Nanobody variants against the RelE toxin

The target is the mRNA-degrading endonuclease RelE from Actinomycetes.

Target sequence: MPPRSRLVWLQIAEQQYRDLPEDLRRLVDRRIAALLENPTTDADAVHNARSDQWSVPLGDDGFLFYAVVRDPATLIILRVVSFV

Starting nanobody, numbered sequentially along the chain: EVQLVESGGGLVQAGGSLRLFCAASGFTVSDYNMAWLRQAPGKRREWVADIWLGGATFYADSVKDRFTISRDNAKNTVSLQMNSLKPEDTAIYFCARFKGFSGAGPVDDDDGYDYWGQGTQVTVSS

Backbone model:
């Protein structure tokens, strides 16, 4: 049994992901896989305490914004922002 | 009509290898997260591996380093290379498509998937 949270995408984030270049989509996949194991302890993760939202960089080419909820453990993908 | 058809199952001795194939029709496999699951006699269906739209792959601990999931977008297929097979790997193997993009998550739960193949039997003799 893999030790991972549920993964949920907001519709706008899904569309943003589908619009990405292929290389960046692969990077998003890898980033999300790591977050499913450790959503809040990633060295690159930044927490906005007012909104209770998190972000991690996508290399030099963008950011992934997400929320973390519990019971059940769930990673919610809020936005995928691309500079390219 | 969405269809998933598994093939490649059979009888193999412990330590052997098999490659399973899942042929998809009615949709493009690269637009969805796809999974392999298995069900041994008298047991609940268990998740084995998945491959996501961007190409990331994930494996159950019981098969990690022995099984490899892959996707061939030109042939619209997903495959599962199974090496170092053990009697415990004996099961019907199913190809499944995650519900939509948002998915319910990577679980053994049937509610996470909207289409399944008929399954292919893998039997590993000791």
């Amino acid at each position: 049994m893999p030790p991972r949270s549920r993964l949920v995408w907001l519709q706008i984030a899904e569309q943003q992901y589908r619009d990405l270049p292929e290389d960046l989509r692969r990077l998003v996949d890898r980033r999300i896989a790591a977050l499913l194991e450790n959503p809040t302890t990633d060295a690159d993760a930044v927490h906005n305490a007012r909104s209770d939202q998190w972000s991690v960089p996508l290399g030099d080419d963008g950011f992934l914004f997400y929320a973390v909820v519990r019971d059940p453990a769930t990673l919610i993908i809020l936005r995928v922002v691309s500079f390219v | 009509e969405v269809q998933l058809v598994e093939s490649g199952g059979g009888l193999v001795q412990a330590g052997g290898s098999l490659r399973l194939f899942c042929a998809a029709s009615g949709f493009t496999v690269s637009d969805y997260n796809m999974a392999w699951l298995r069900q041994a006699p008298g047991k609940r269906r268990e998740w084995v591996a998945d491959i996501w739209l961007g190409g990331a792959t994930f494996y159950a601990d019981s098969v990690k380093d022995r099984f490899t999931i892959s996707r061939d977008n030109a042939k619209n297929t997903v495959s599962l290379q199974m090496n170092s097979l053990k009697p415990e790997d004996t099961a019907i193997y199913f190809c499944a498509r995650f519900k939509g993009f948002s998915g319910a998550g990577p679980v053994d739960d049937d509610d996470g998937y909207d289409y399944w193949g008929q399954g292919t039997q893998v039997t590993v003799s000791s």

All structures and binding outcomes here are computed predictions, not measurements.

Is the binder with W52H and F101H predicted to be weaker or stronger than the starting design?

Result: Weaker. Originally, binder W52 packs against target L7, D29, I32 and L36, and binder F101 against target W9, E14, Y17 and R18. The candidate cannot be placed reliably. Smaller, more polar histidines probably cover these patches poorly, though neither can be blamed alone.

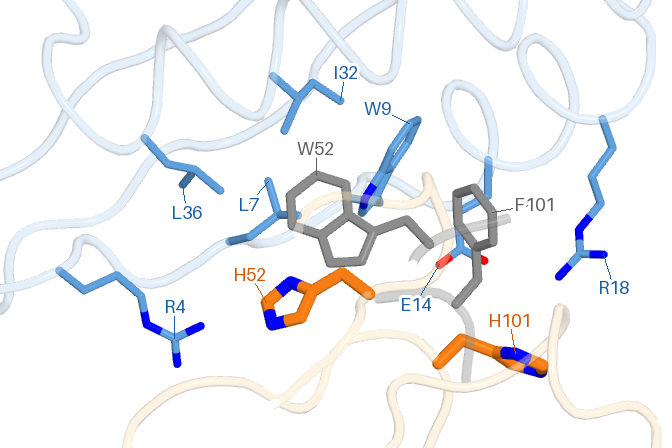
W52H and F101H near target L7, W9, E14 and I32, with old side chains gray, new ones orange and target residues blue. The close-ups each come from a single predicted structure, whose polar contacts are dashed; some don't hold up in repeat predictions, and the text doesn't count them.

Is the D50I, F101N variant predicted to bind the target more strongly?

Result: No, it appears to bind more weakly. Binder D50 has no stable contact to lose, while asparagine at 101 removes the ring lying against target W9 and Y17. That loss is a plausible cause, but the new pose is uncertain.

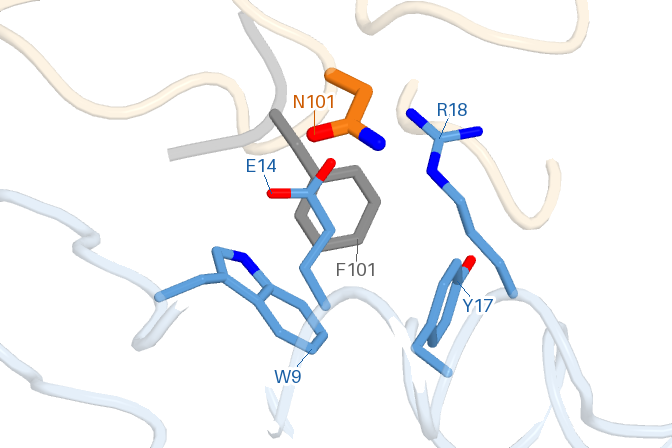
F101N overlaid on the earlier pose, beside target W9, E14, Y17 and R18.

In predicted binding, is the F101L, V107D variant an improvement or a regression?

Result: An improvement, and both mutations carry forward. In CDR3, L101 keeps the packing against target W9, E14 and Y17, gives up R18 and adds a backbone hydrogen bond to E14. Neither residue at binder position 107 makes a steady contact here. Leucine may fit better, but its contribution is not isolated.

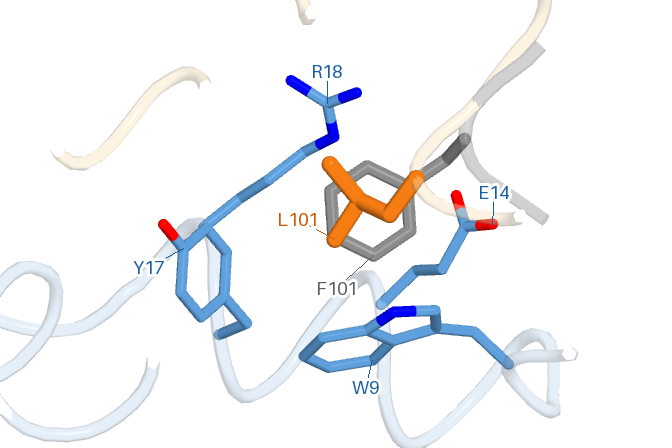
F101L among target W9, E14, Y17 and R18.

Weaker or stronger in the prediction: the best design so far with G112D added?

Result: Stronger, so G112D stays. This CDR3 glycine has no lasting contact, and the aspartate only grazes target R6. Attraction between their opposite charges may explain the gain.

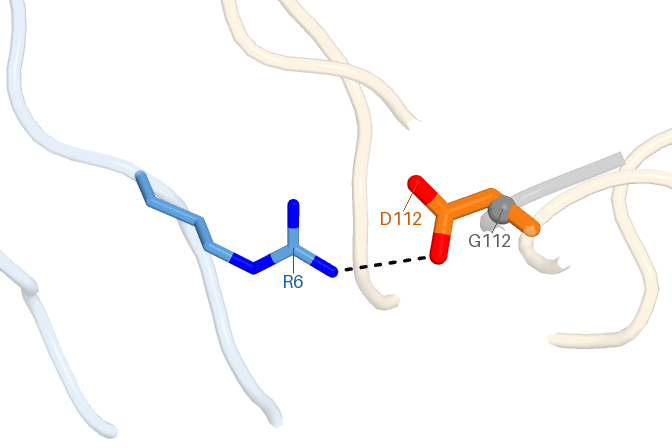
G112D beside target R6.

Is the W52K variant expected to bind more strongly?

Result: No, it appears to bind far more weakly, with no dependable pose. A flexible, charged lysine in CDR2 probably cannot replace a broad ring against the target's hydrophobic L7, I32 and L36, even with acidic D29 nearby.

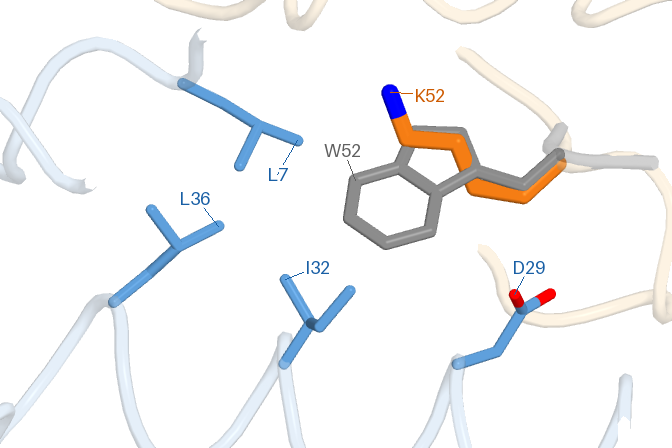
W52K overlaid on the earlier pose, near target L7, D29, I32 and L36.

In modelled binding, is L53F an improvement or a regression over the best design so far?

Result: A regression. Phenylalanine rests against target Y17 and R25 as leucine does, but binder G54 and G55 lose their backbone hydrogen bonds to target D29. The larger ring may nudge CDR2 out of position.

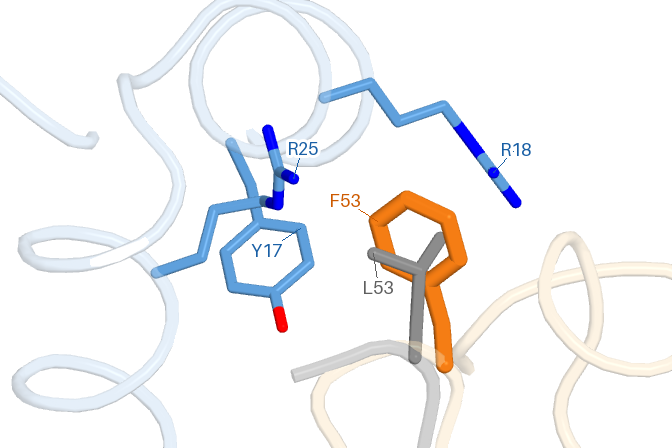
L53F beside target Y17, R18 and R25.

Weaker or stronger, as computed: the binder with L101W?

Result: Far weaker. Leucine nestles against target W9, E14 and Y17, whereas this candidate finds no convincing placement. Tryptophan is probably too bulky for the site.

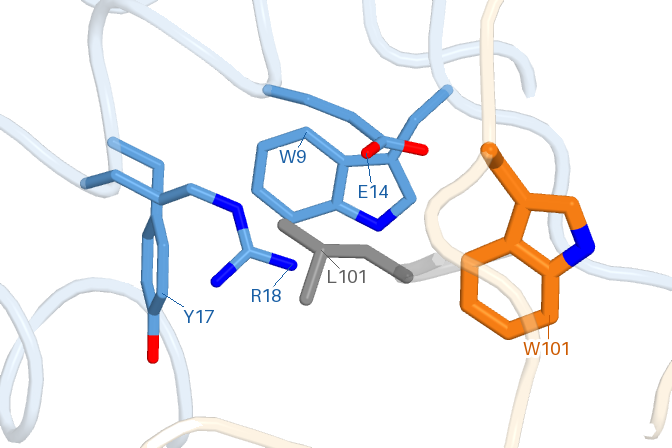
L101W overlaid on the earlier pose, among target W9, E14, Y17 and R18.

Is the S102H variant predicted to bind more strongly?

Result: No, it appears weaker. Histidine keeps serine's packing against target V8 and adds W9, but loses the hydrogen bond to the W9 backbone. Binder L101 gains a backbone bond to that residue, while CDR2 loses contacts with target Y17, R25 and D29, suggesting that the ring shifts the binder.

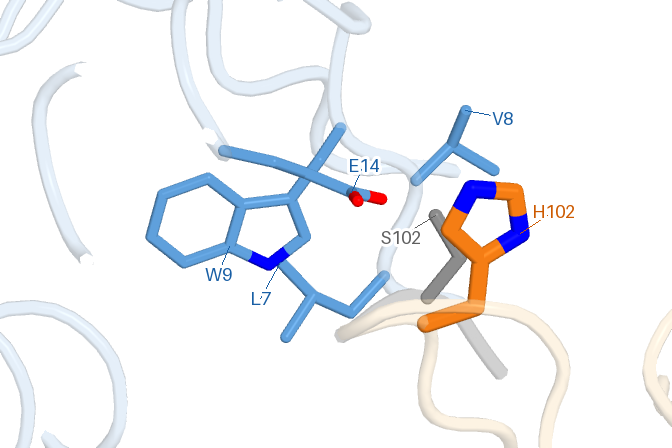
S102H beside target L7, V8, W9 and E14.

For predicted binding, is F58V an improvement or a regression?

Result: A large improvement, and it is kept. In CDR2, F58 lies against target A33, which valine hardly reaches. Binder W52 now packs against A33 in place of target L7, framework D61 gains a salt bridge to target R4, and binder L53 leaves target R25. Removing bulk may let the nanobody settle more favorably.

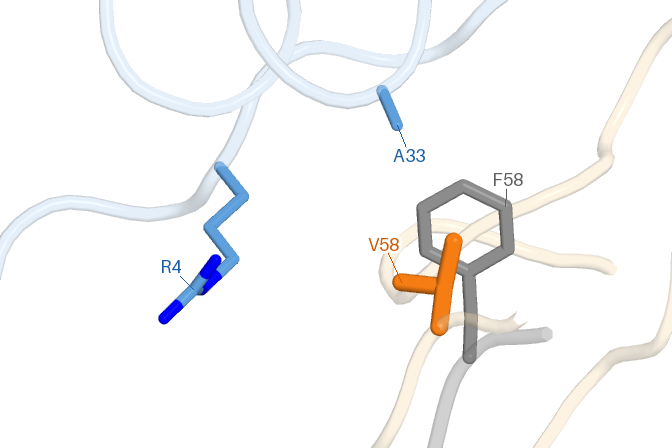
F58V with target R4 and A33.

Weaker or stronger, as modelled: the binder with G54E?

Result: Far weaker, and its position is unresolved. The backbone of binder G54 hydrogen-bonds to target Y17 and D29. Glutamate could crowd this CDR2 turn, strain its backbone or repel D29.

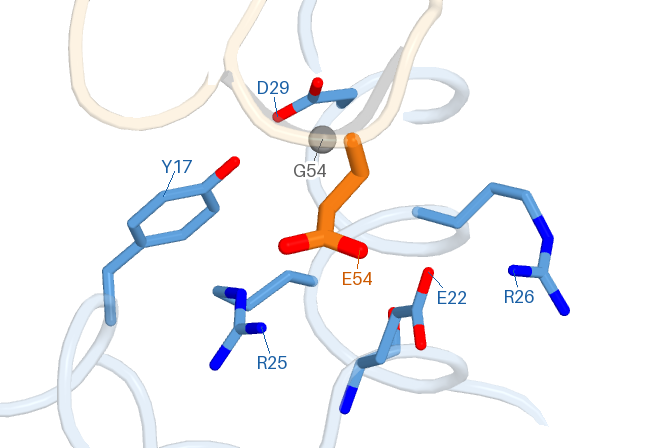
G54E overlaid on the earlier pose, near target Y17, R25, R26 and D29.

Is the S102G, D112E variant expected to bind more strongly?

Result: No, it appears far weaker. Glycine lacks the hydroxyl that bonds to the backbone of target W9. In the best design so far, binder D112 now forms a salt bridge with target R6, which the longer glutamate fails to keep despite its identical charge. Other CDR3 contacts with target R4, R6 and L7 also disappear, and either mutation could be responsible.

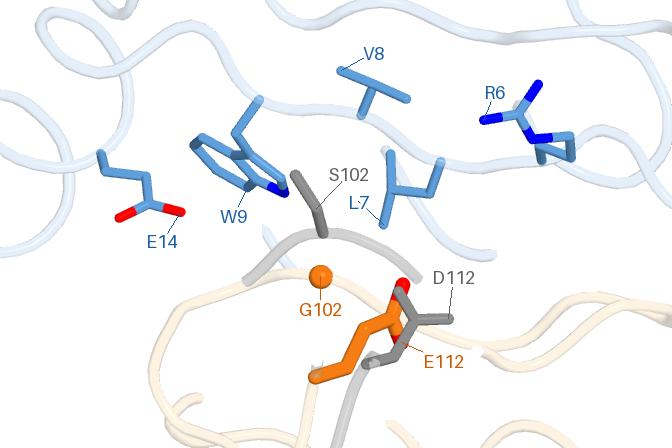
S102G and D112E near target R6, L7, V8 and W9.

In computed binding, is the L101Y, S102I variant an improvement or a regression?

Result: A large regression, without a trustworthy pose. Tyrosine brings a larger ring to leucine's place beside target E14 and Y17, and isoleucine cannot supply serine's hydrogen bond to target W9. Both may contribute.

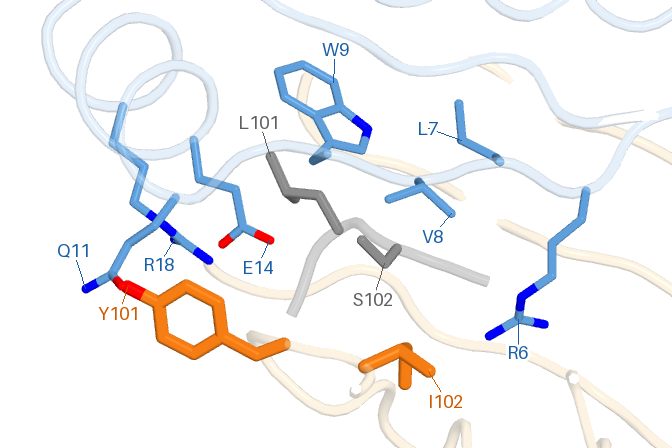
L101Y and S102I overlaid on the earlier pose, near target V8, W9, E14 and R18.

Weaker or stronger in the prediction: the binder with S102M and D108Q?

Result: Far weaker. Methionine trades the bond to target W9 for glancing contacts along the strand from R6 to W9. Glutamine removes a negative charge and a faint contact with target R6, and binder D107 loses the packing and backbone bond it has by now formed there. CDR3 probably loosens, although L101 gains a backbone bond to target W9.

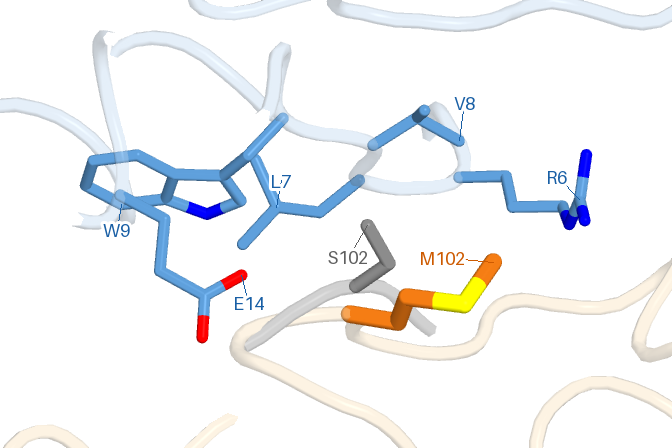
S102M beside target R6, L7, V8 and W9.

Is the W52Y, D108N variant predicted to bind more strongly?

Result: No, it appears far weaker. Tryptophan spans D29, I32, A33 and L36 on the target helix, whereas tyrosine retains only D29. Binder positions 107 and 108 lose contacts with target R6, and binder G54 its bond to target Y17. Reduced hydrophobic coverage and lost charge are both plausible causes.

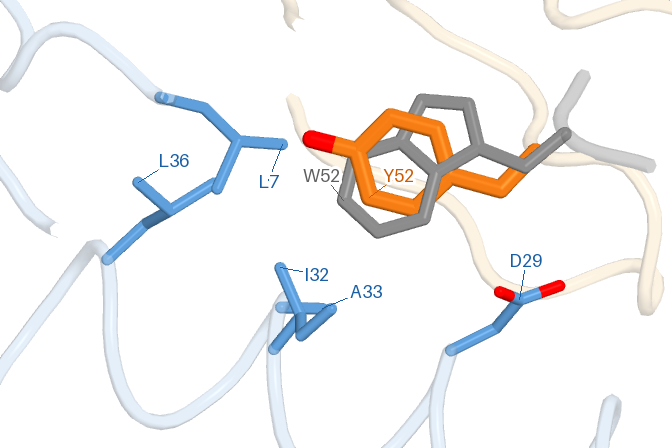
W52Y near target D29, I32, A33 and L36.

In modelled binding, is the S102T, G103P variant an improvement or a regression?

Result: A large regression. Threonine has a hydroxyl yet misses serine's bond to target W9. Proline packs against target L7 but loses glycine's backbone-to-backbone bond with it, perhaps because proline is rigid and lacks an amide hydrogen. CDR3 also loses contacts with target R4, R6 and E14, while gaining R18.

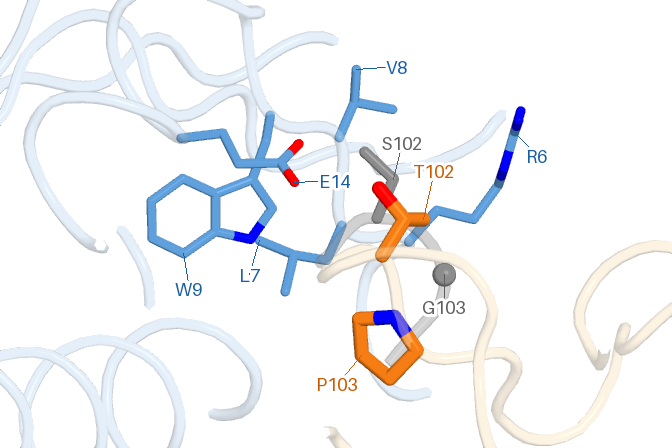
S102T and G103P along target R6, L7, V8 and W9.

Weaker or stronger, as computed: the binder with D31K and D107S?

Result: Weaker. In CDR1, lysine loses aspartate's backbone hydrogen bond to target R18. Serine merely brushes target R6, where binder D107 packs and forms a backbone bond. Each mutation removes negative charge near an arginine, which may reduce attraction.

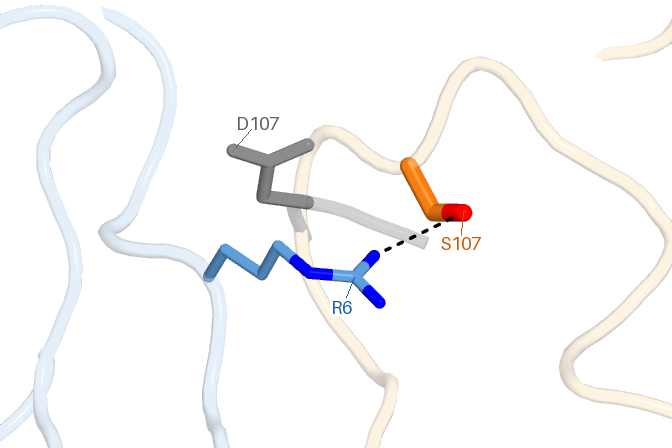
D107S beside target R6, with the old binder overlaid on the new pose.

Is the D31N, L101A variant expected to bind more strongly?

Result: No, it appears far weaker. Asparagine preserves the backbone bond to target R18. Alanine still meets target W9 and E14 but loses Y17 and the bond to E14, and links to target R4 and R6 also break. An underfilled site at 101 seems likely, though D31N may contribute.

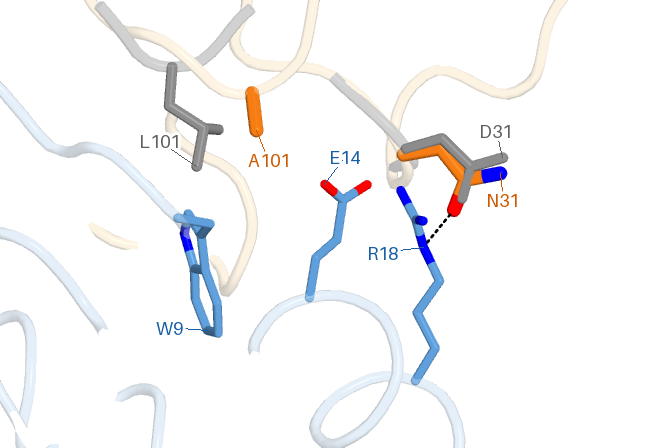
L101A and D31N near target W9, E14 and R18, with the old binder overlaid on the new pose.

The best design overall carries F58V, F101L, V107D and G112D. It has a confidently modelled interface and is predicted to bind far better than the start.

Final sequence: EVQLVESGGGLVQAGGSLRLFCAASGFTVSDYNMAWLRQAPGKRREWVADIWLGGATVYADSVKDRFTISRDNAKNTVSLQMNSLKPEDTAIYFCARFKGLSGAGPDDDDDDYDYWGQGTQVTVSS

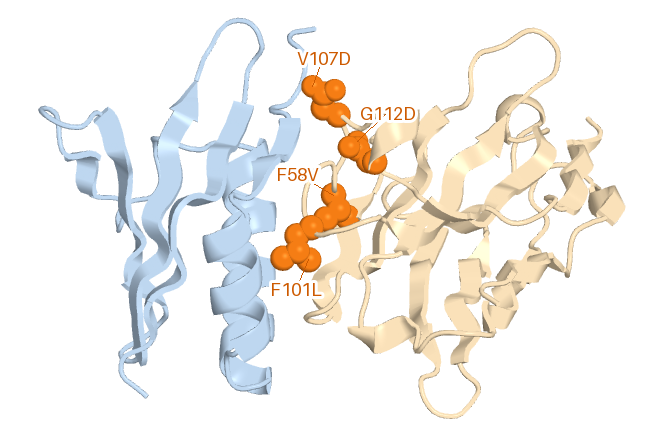
The final complex, with the target pale blue, the binder pale orange and side chains that differ from the start as orange spheres.

The predictions favor two hydrophobic anchors of different sizes: binder W52 across the target helix from D29 to L36, and binder L101 against target W9, E14 and Y17. Every candidate replacing either fares worse, though most carry a second mutation. At binder positions 53 and 58, leucine and valine respectively are preferred to phenylalanine.

Around these anchors, the predictions favor small residues that allow close hydrogen bonding: binder G54, G55 and A56 at target D29, and binder S102 and G103 along the backbone of target W9 and L7. Aspartates suit the target's arginines, with binder D31 near R18, D61 near R4, and D107, D108 and D112 near R6. The changes to avoid are added charge at binder positions 52 or 54, a large ring at 101, any loss of the serine's hydrogen bond at 102 and, less certainly, removal of the aspartates facing target R6.